# Shaping a minibinder against a 4Fe-4S ferredoxin

The target was a 4Fe-4S ferredoxin from Bacillota, a member of a family of iron-sulfur proteins known for carrying electrons.

Target sequence: MVGHSELKDRSEATTSTADQDQRFSVERWATARGSWTLFPELCKGCGLCIERCPVDVIKWSPELGAYGTNRVTVKAEGCITCKICAYYCPDAAISVTVR

Its binding site combined loops and helices. Pro54, Val55, Ile80 and Cys82 formed a largely nonpolar loop surface, which the helical residues Ile84, Tyr87 and Tyr88 extended. The site also included charged residues, among them Arg33, Glu51, Arg52 and Asp56.

Starting sequence of the 75-residue minibinder: PLFLIYLMEILRYGAHFSEEILRIMIEEVGDREMIRIIAEHNLRKGRKMAKDPKTRREGERMILMARAALRILNQ

Computed backbone of the complex, before any changes:
Amino acid sequence: MVGHSELKDRSEATTSTADQDQRFSVERWATARGSWTLFPELCKGCGLCIERCPVDVIKWSPELGAYGTNRVTVKAEGCITCKICAYYCPDAAISVTVR
Amino acid sequence: PLFLIYLMEILRYGAHFSEEILRIMIEEVGDREMIRIIAEHNLRKGRKMAKDPKTRREGERMILMARAALRILNQ
Repeated sequence: MVGHSELKDRSEATTSTADQDQRFSVERWATARGSWTLFPELCKGCGLCIERCPVDVIKWSPELGAYGTNRVTVKAEGCITCKICAYYCPDAAISVTVR
Repeated sequence: PLFLIYLMEILRYGAHFSEEILRIMIEEVGDREMIRIIAEHNLRKGRKMAKDPKTRREGERMILMARAALRILNQ
């Protein structure tokens, strides 16, 4: 038996609505060179990814995270898929894929 | 992305800058289009920062480093 991950694309990807049995969700944005993915239940709102983004496209979300703390989001149209944010995230909440 | 991280620190802070070191780091990162996008972003950001007296020195440094990177990339 494998746990389910839910994929959520704010613009074009498949989104599934979690019922009460789901344990976490996935939010994925298409970028020019690939994708930027957040696992919101892992994000603890430390802000390192915001500080380190070389093109300043990661921002605080207006929505709170799974723990009532801040969480991040991305302006994906400006993302260059450099992976720096994923490298710095201490909770592995960000995945960056290059096509 | 270790070389990219070091390049970012050079572009932001200018510590121990020489144009030869910047050229070496650009070659080691290799993705010149990515570096150009970052440098152009820093040029815009540095110009905005230079208009504010509180950040003028930092903005001028950022402009200088971005221009140096763009000169190397245009070679």

Helix 1 of the binder lay against the target's Pro54, Cys82, Ile84 and tyrosines, while helix 3 covered Ile80 and the loop from Pro54 to Asp56. All structures and binding effects described here were computed, not measured in a laboratory. Each candidate carried one swap and was compared with the template, meaning the best design up to that point.

## Helix 3 and the supporting framework

The first candidate carried N42D, in helix 3, where the binder's Asn42 only grazed target Pro54. The modelled interaction was essentially unchanged. Aspartate made the same marginal contact. Elsewhere, binder Glu9 gained a salt bridge to target Arg52, and binder Arg12 moved its hydrogen bond from the backbone of target Glu51 to that of Pro54. These rearrangements apparently brought no net benefit, and the starting design remained the template.

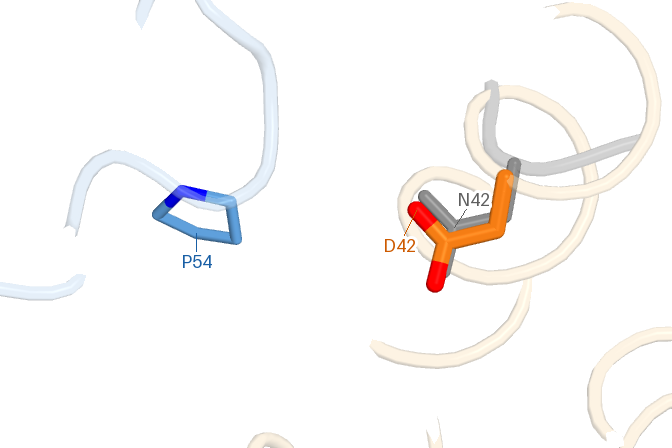
N42D beside target Pro54, with the old side chain in gray, the new one in orange and the target in blue. Throughout, dashed lines are the polar contacts of just the one model drawn; the text counts only contacts that most of the models share.

M34K replaced a helix 3 methionine that rested on target Ile80 and Cys82. This candidate underperformed in silico. Lysine reached the same residues, although binder Pro1 lost contact with target Tyr87. The hydrocarbon stem of lysine can imitate methionine, but its charged tip was probably less suited to this nonpolar surface.

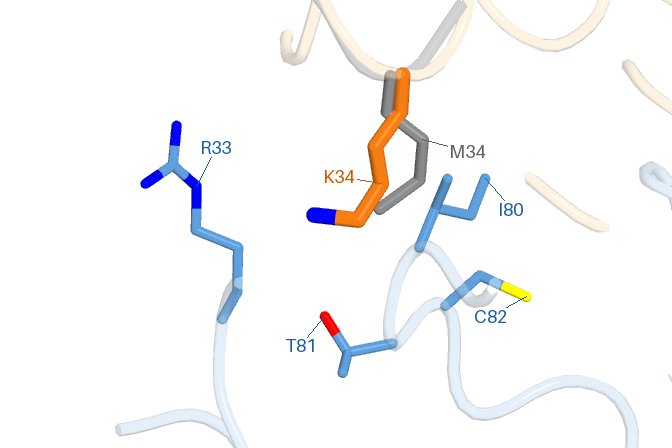
M34K with target Arg33, Ile80, Thr81 and Cys82.

In helix 2, I24E put glutamate in place of an isoleucine that had no lasting contact with the target. The swap was expected to enhance affinity, and it entered the template. Glu24 did not engage the target either, so direct contacts could not explain the gain. An effect on the binder's fold or overall charge was possible.

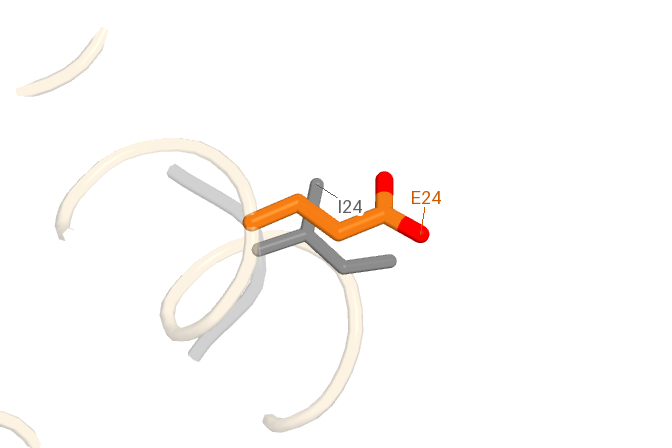
I24E, with no target residue close enough to be drawn.

A39V enlarged a helix 3 alanine that likewise made no regular contact with the target. The modelled interaction got stronger, and Val39 was carried forward with Glu24. Valine also stayed out of the interface. It may have improved packing within the binder, although the contacts offered no explanation.

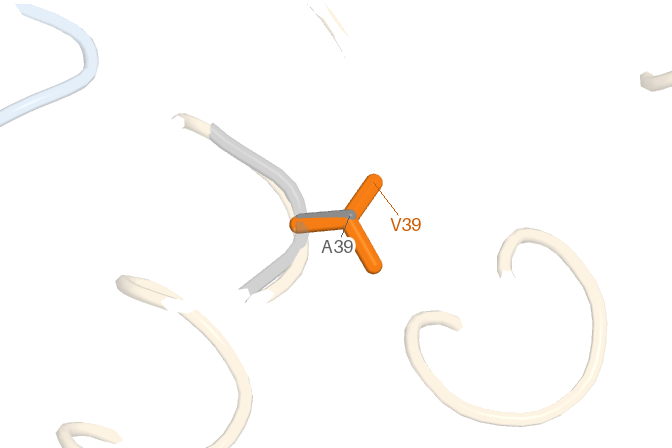
A39V, with no target residue near enough to appear.

## Helix 1 beside the tyrosines and Arg52

At the binder's amino terminus, P1I replaced a proline that leaned on target Tyr87. The change was predicted to diminish binding. Isoleucine touched target Lys83 and Ile84 as well as Tyr87, but binder Leu4 lost target Cys82, binder Ile5 lost target Ile84, and binder Arg12 came near the similarly charged target Arg52. The broader contact at the tip seemed to come at the expense of packing along the helix.

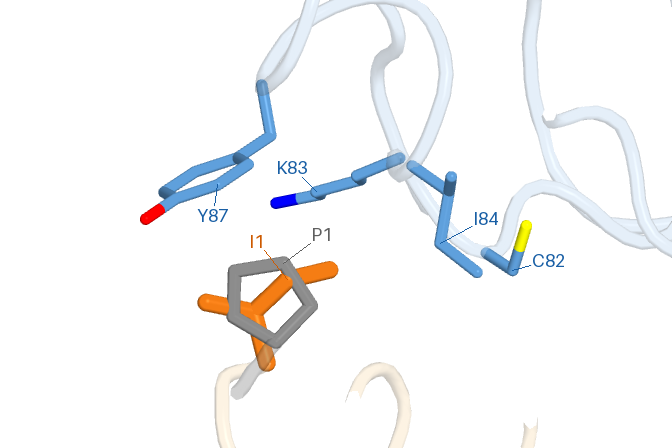
P1I with target Cys82, Lys83, Ile84 and Tyr87.

I5G removed the binder side chain that nestled among target Ile84, Tyr87 and Tyr88. The swap was expected to hurt. Glycine merely brushed Ile84 and Tyr88, probably leaving this hydrophobic patch poorly covered. Its flexible backbone may also have loosened the start of helix 1.

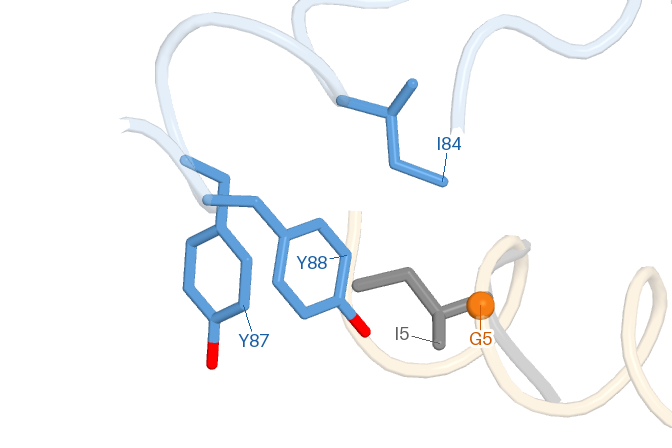
I5G facing target Ile84, Tyr87 and Tyr88.

The next candidate, E9D, shortened binder Glu9, which in the current template formed a salt bridge with target Arg52. Predicted binding stayed about level, and the template was retained. Aspartate kept the negative charge but had no persistent partner on the target, suggesting that this particular salt bridge contributed little.

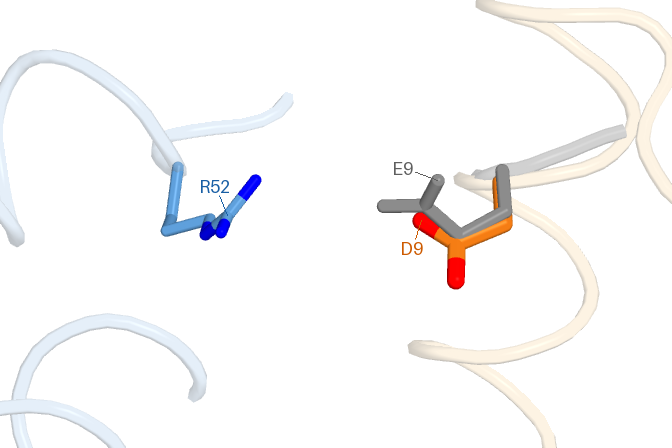
E9D shown with target Arg52.

## The nonpolar surface around Ile80 and Cys82

I38M exchanged a branched side chain for a longer, flexible one where binder helix 3 spanned target Pro54 and Ile80. The modelled interaction got weaker. Methionine kept Pro54 but lost Ile80, and a new salt bridge from binder Arg12 to target Asp56 did not make up the difference. The compact shape of isoleucine appeared to matter in addition to its hydrophobicity.

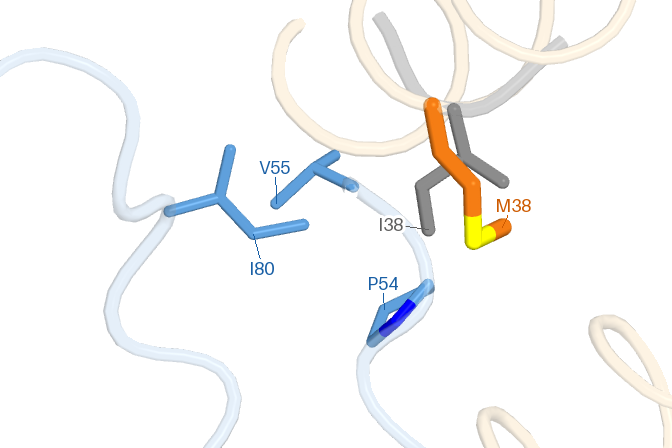
I38M with target Pro54, Val55 and Ile80.

In helix 1, L4P replaced the leucine that lay against target Cys82 and Ile84. This swap was expected to reduce affinity sharply. Proline made no stable target contact, binder Pro1 lost target Tyr87, and binder Arg12 lost its hydrogen bond to the backbone of target Glu51. New polar links, from binder Glu9 to target Tyr88 and from Arg12 to target Asp56, did not compensate. Lost nonpolar packing was a likely cause, perhaps compounded by proline distorting the helix.

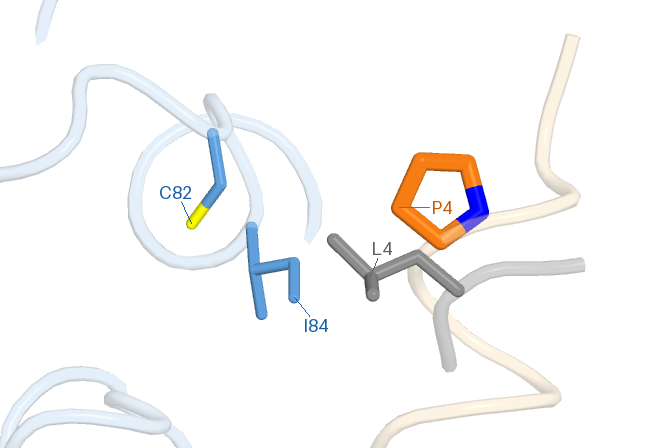
L4P beside target Cys82 and Ile84.

I38Q placed a polar amide at the binder position where isoleucine bridged target Pro54 and Ile80. The candidate underperformed in silico by a wide margin. Its placement on the target was too uncertain for new contacts to be described. A plausible reason was that burying an amide costs hydrogen bonds to water that a nonpolar surface cannot replace, which would also fit the milder loss with methionine.

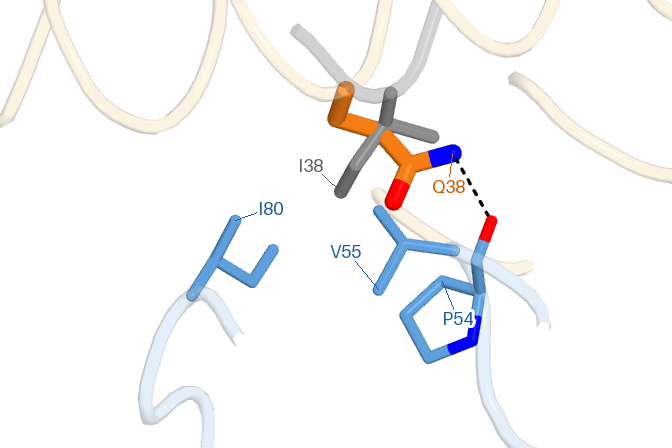
I38Q with target Pro54, Val55 and Ile80.

## The stretch from Glu51 to Asp56

E9Y substituted an aromatic ring for the binder glutamate paired with target Arg52. It was predicted to diminish binding. Tyrosine found no steady partner, and binder Arg12 lost its hydrogen bonds to the backbone of target Glu51 and Cys53. Because aspartate had given up the salt bridge without penalty, the likelier causes were the loss of negative charge, the added bulk or the disturbance of Arg12.

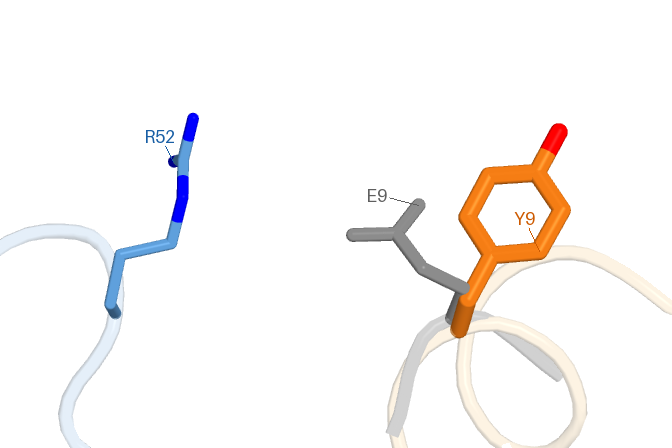
E9Y shown with target Arg52.

H41A trimmed a helix 3 histidine that sat against target Val55 and Asp56 and formed a hydrogen bond to the latter. The modelled interaction became much weaker. Alanine only skimmed target Pro54. In helix 1, Glu9 lost its salt bridge, while Arg12 lost its bonds to the backbone of target Glu51 and Cys53 and approached the positive charge of Arg52. Histidine thus seemed both to grip the loop and to help position the rest of the binder.

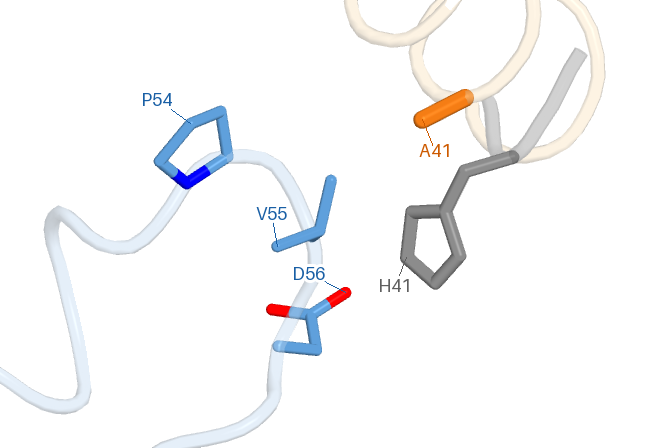
H41A with target Pro54, Val55 and Asp56.

## The patch formed by Ile84, Tyr87 and Tyr88

I5R introduced a long, charged side chain where binder Ile5 met target Ile84, Tyr87 and Tyr88. The swap was expected to hurt severely. Arginine still lay against the tyrosines but lost Ile84, and binder Arg12 came close to target Arg52. Although arginine can pair well with aromatic rings, here it probably covered the nonpolar patch poorly and brought a charge that was costly to bury.

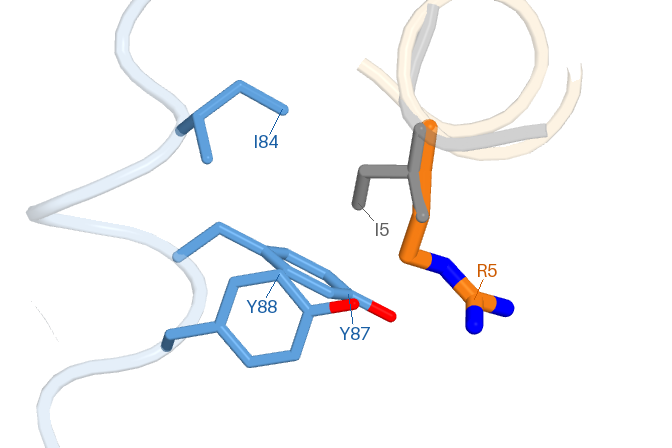
I5R facing target Ile84, Tyr87 and Tyr88.

With I5L, the same binder isoleucine on the same patch gave way to its isomer. This candidate underperformed the template in silico. Leucine preserved the contacts with target Ile84, Tyr87 and Tyr88, yet binder Leu4 lost target Cys82. Target Arg52 also lost its salt bridge with binder Glu9 and had binder Arg12 nearby. Moving the branch point one carbon outward may have altered how helix 1 was seated.

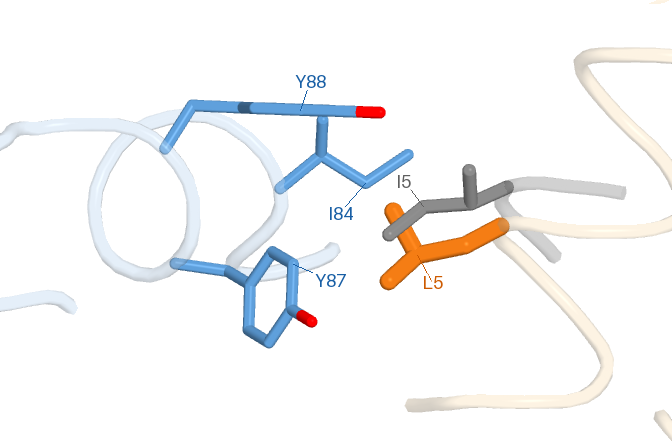
I5L among target Ile84, Tyr87 and Tyr88.

## The Pro54 loop and the start of helix 1

N42Q lengthened binder Asn42, still in only glancing contact with target Pro54, by one methylene group. The swap was predicted to boost binding and joined Glu24 and Val39 in the template. Glutamine formed a hydrogen bond to the backbone of Pro54, while binder Arg12 settled against target Arg52 and bonded to its backbone. The extra reach probably let the amide donate a bond for which asparagine was too short and aspartate had no donor.

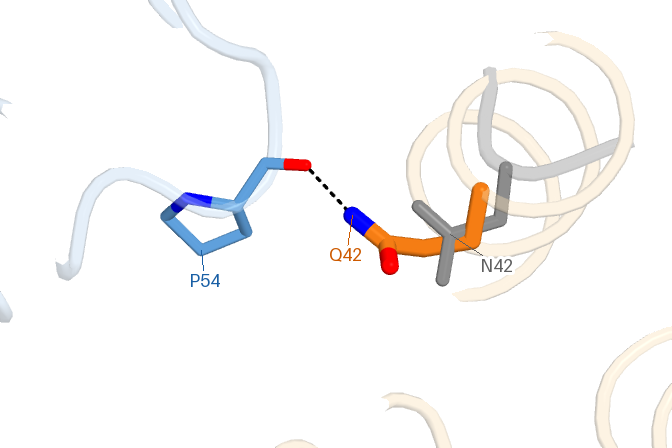
N42Q beside target Pro54.

I5V removed one carbon from the binder isoleucine that contacted target Ile84, Tyr87 and Tyr88. Expected affinity was about the same, so the template kept Ile5. Valine held the same partners, and binder Pro1 gained contact with target Ile84. Valine and isoleucine both branch at the beta carbon, which may explain why valine was tolerated where leucine, glycine and arginine were not.

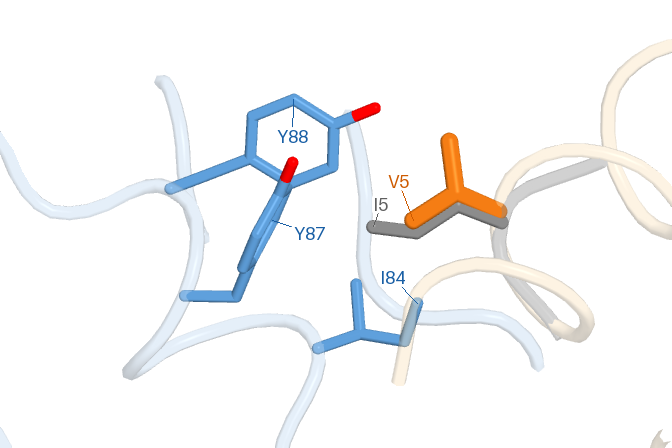
I5V with target Ile84, Tyr87 and Tyr88.

L4D put a short, acidic side chain in place of the binder leucine covering target Cys82 and Ile84. The modelled interaction got far weaker. Aspartate had no sustained target contact, binder Met8 shifted from target Pro54 to Ile84, and binder Arg12 lost its bond to the backbone of target Arg52. Together with the proline result, this suggested that position 4 needed a substantial nonpolar side chain compatible with a helix.

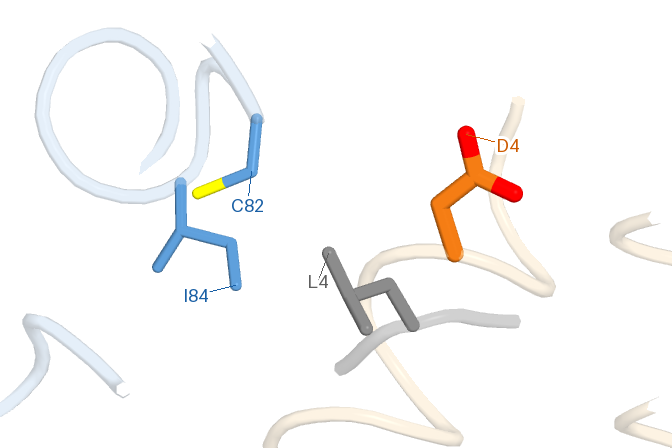
L4D beside target Cys82 and Ile84.

## The whole interface

The best design combined I24E, A39V and N42Q, and it far outperformed the starting design in silico, with a confidently predicted interface.

Final sequence: PLFLIYLMEILRYGAHFSEEILREMIEEVGDREMIRIIVEHQLRKGRKMAKDPKTRREGERMILMARAALRILNQ

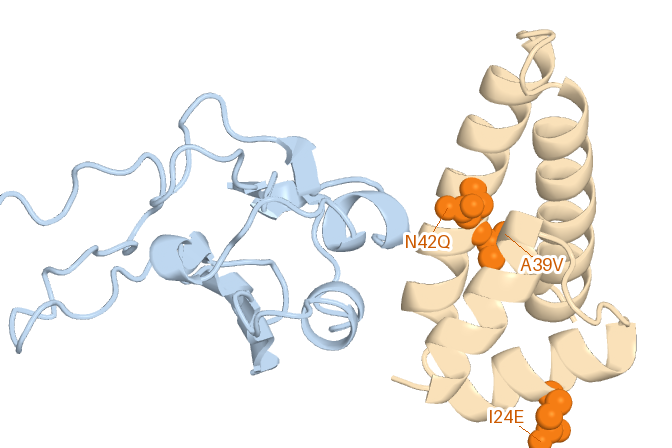
The final complex, with the target in pale blue, the binder in pale orange and the side chains changed by I24E, A39V and N42Q as orange spheres.

Against this target, the predictions favored closely fitted hydrophobic side chains. In binder helix 1, these were leucine at position 4, against target Cys82 and Ile84, and isoleucine or valine at position 5, against Ile84 and the tyrosines. In helix 3, they were isoleucine at position 38, spanning target Pro54 and Ile80, and methionine at position 34, on Ile80. At the terminus, proline was preferred to isoleucine beside target Tyr87.

The favored polar residues were binder His41, which both packed against and bonded to target Asp56, and Gln42, whose amide reached the backbone of target Pro54. Binder position 9 accepted either acidic residue, and Glu24 and Val39 were expected to help without steady target contact. Binder Met8, Arg12, Asp31, Ile37 and Lys45 also contacted the target, but were never swapped, so their requirements remained untested.

The predictions argued against charge at binder positions 4, 5 and 34, an amide at 38, proline at 4, tyrosine at 9, and cutting the side chain down to glycine at 5 or alanine at 41. Even leucine at 5 and methionine at 38 were expected to reduce affinity, suggesting that this surface selected for the shape of a side chain as well as its nonpolar character.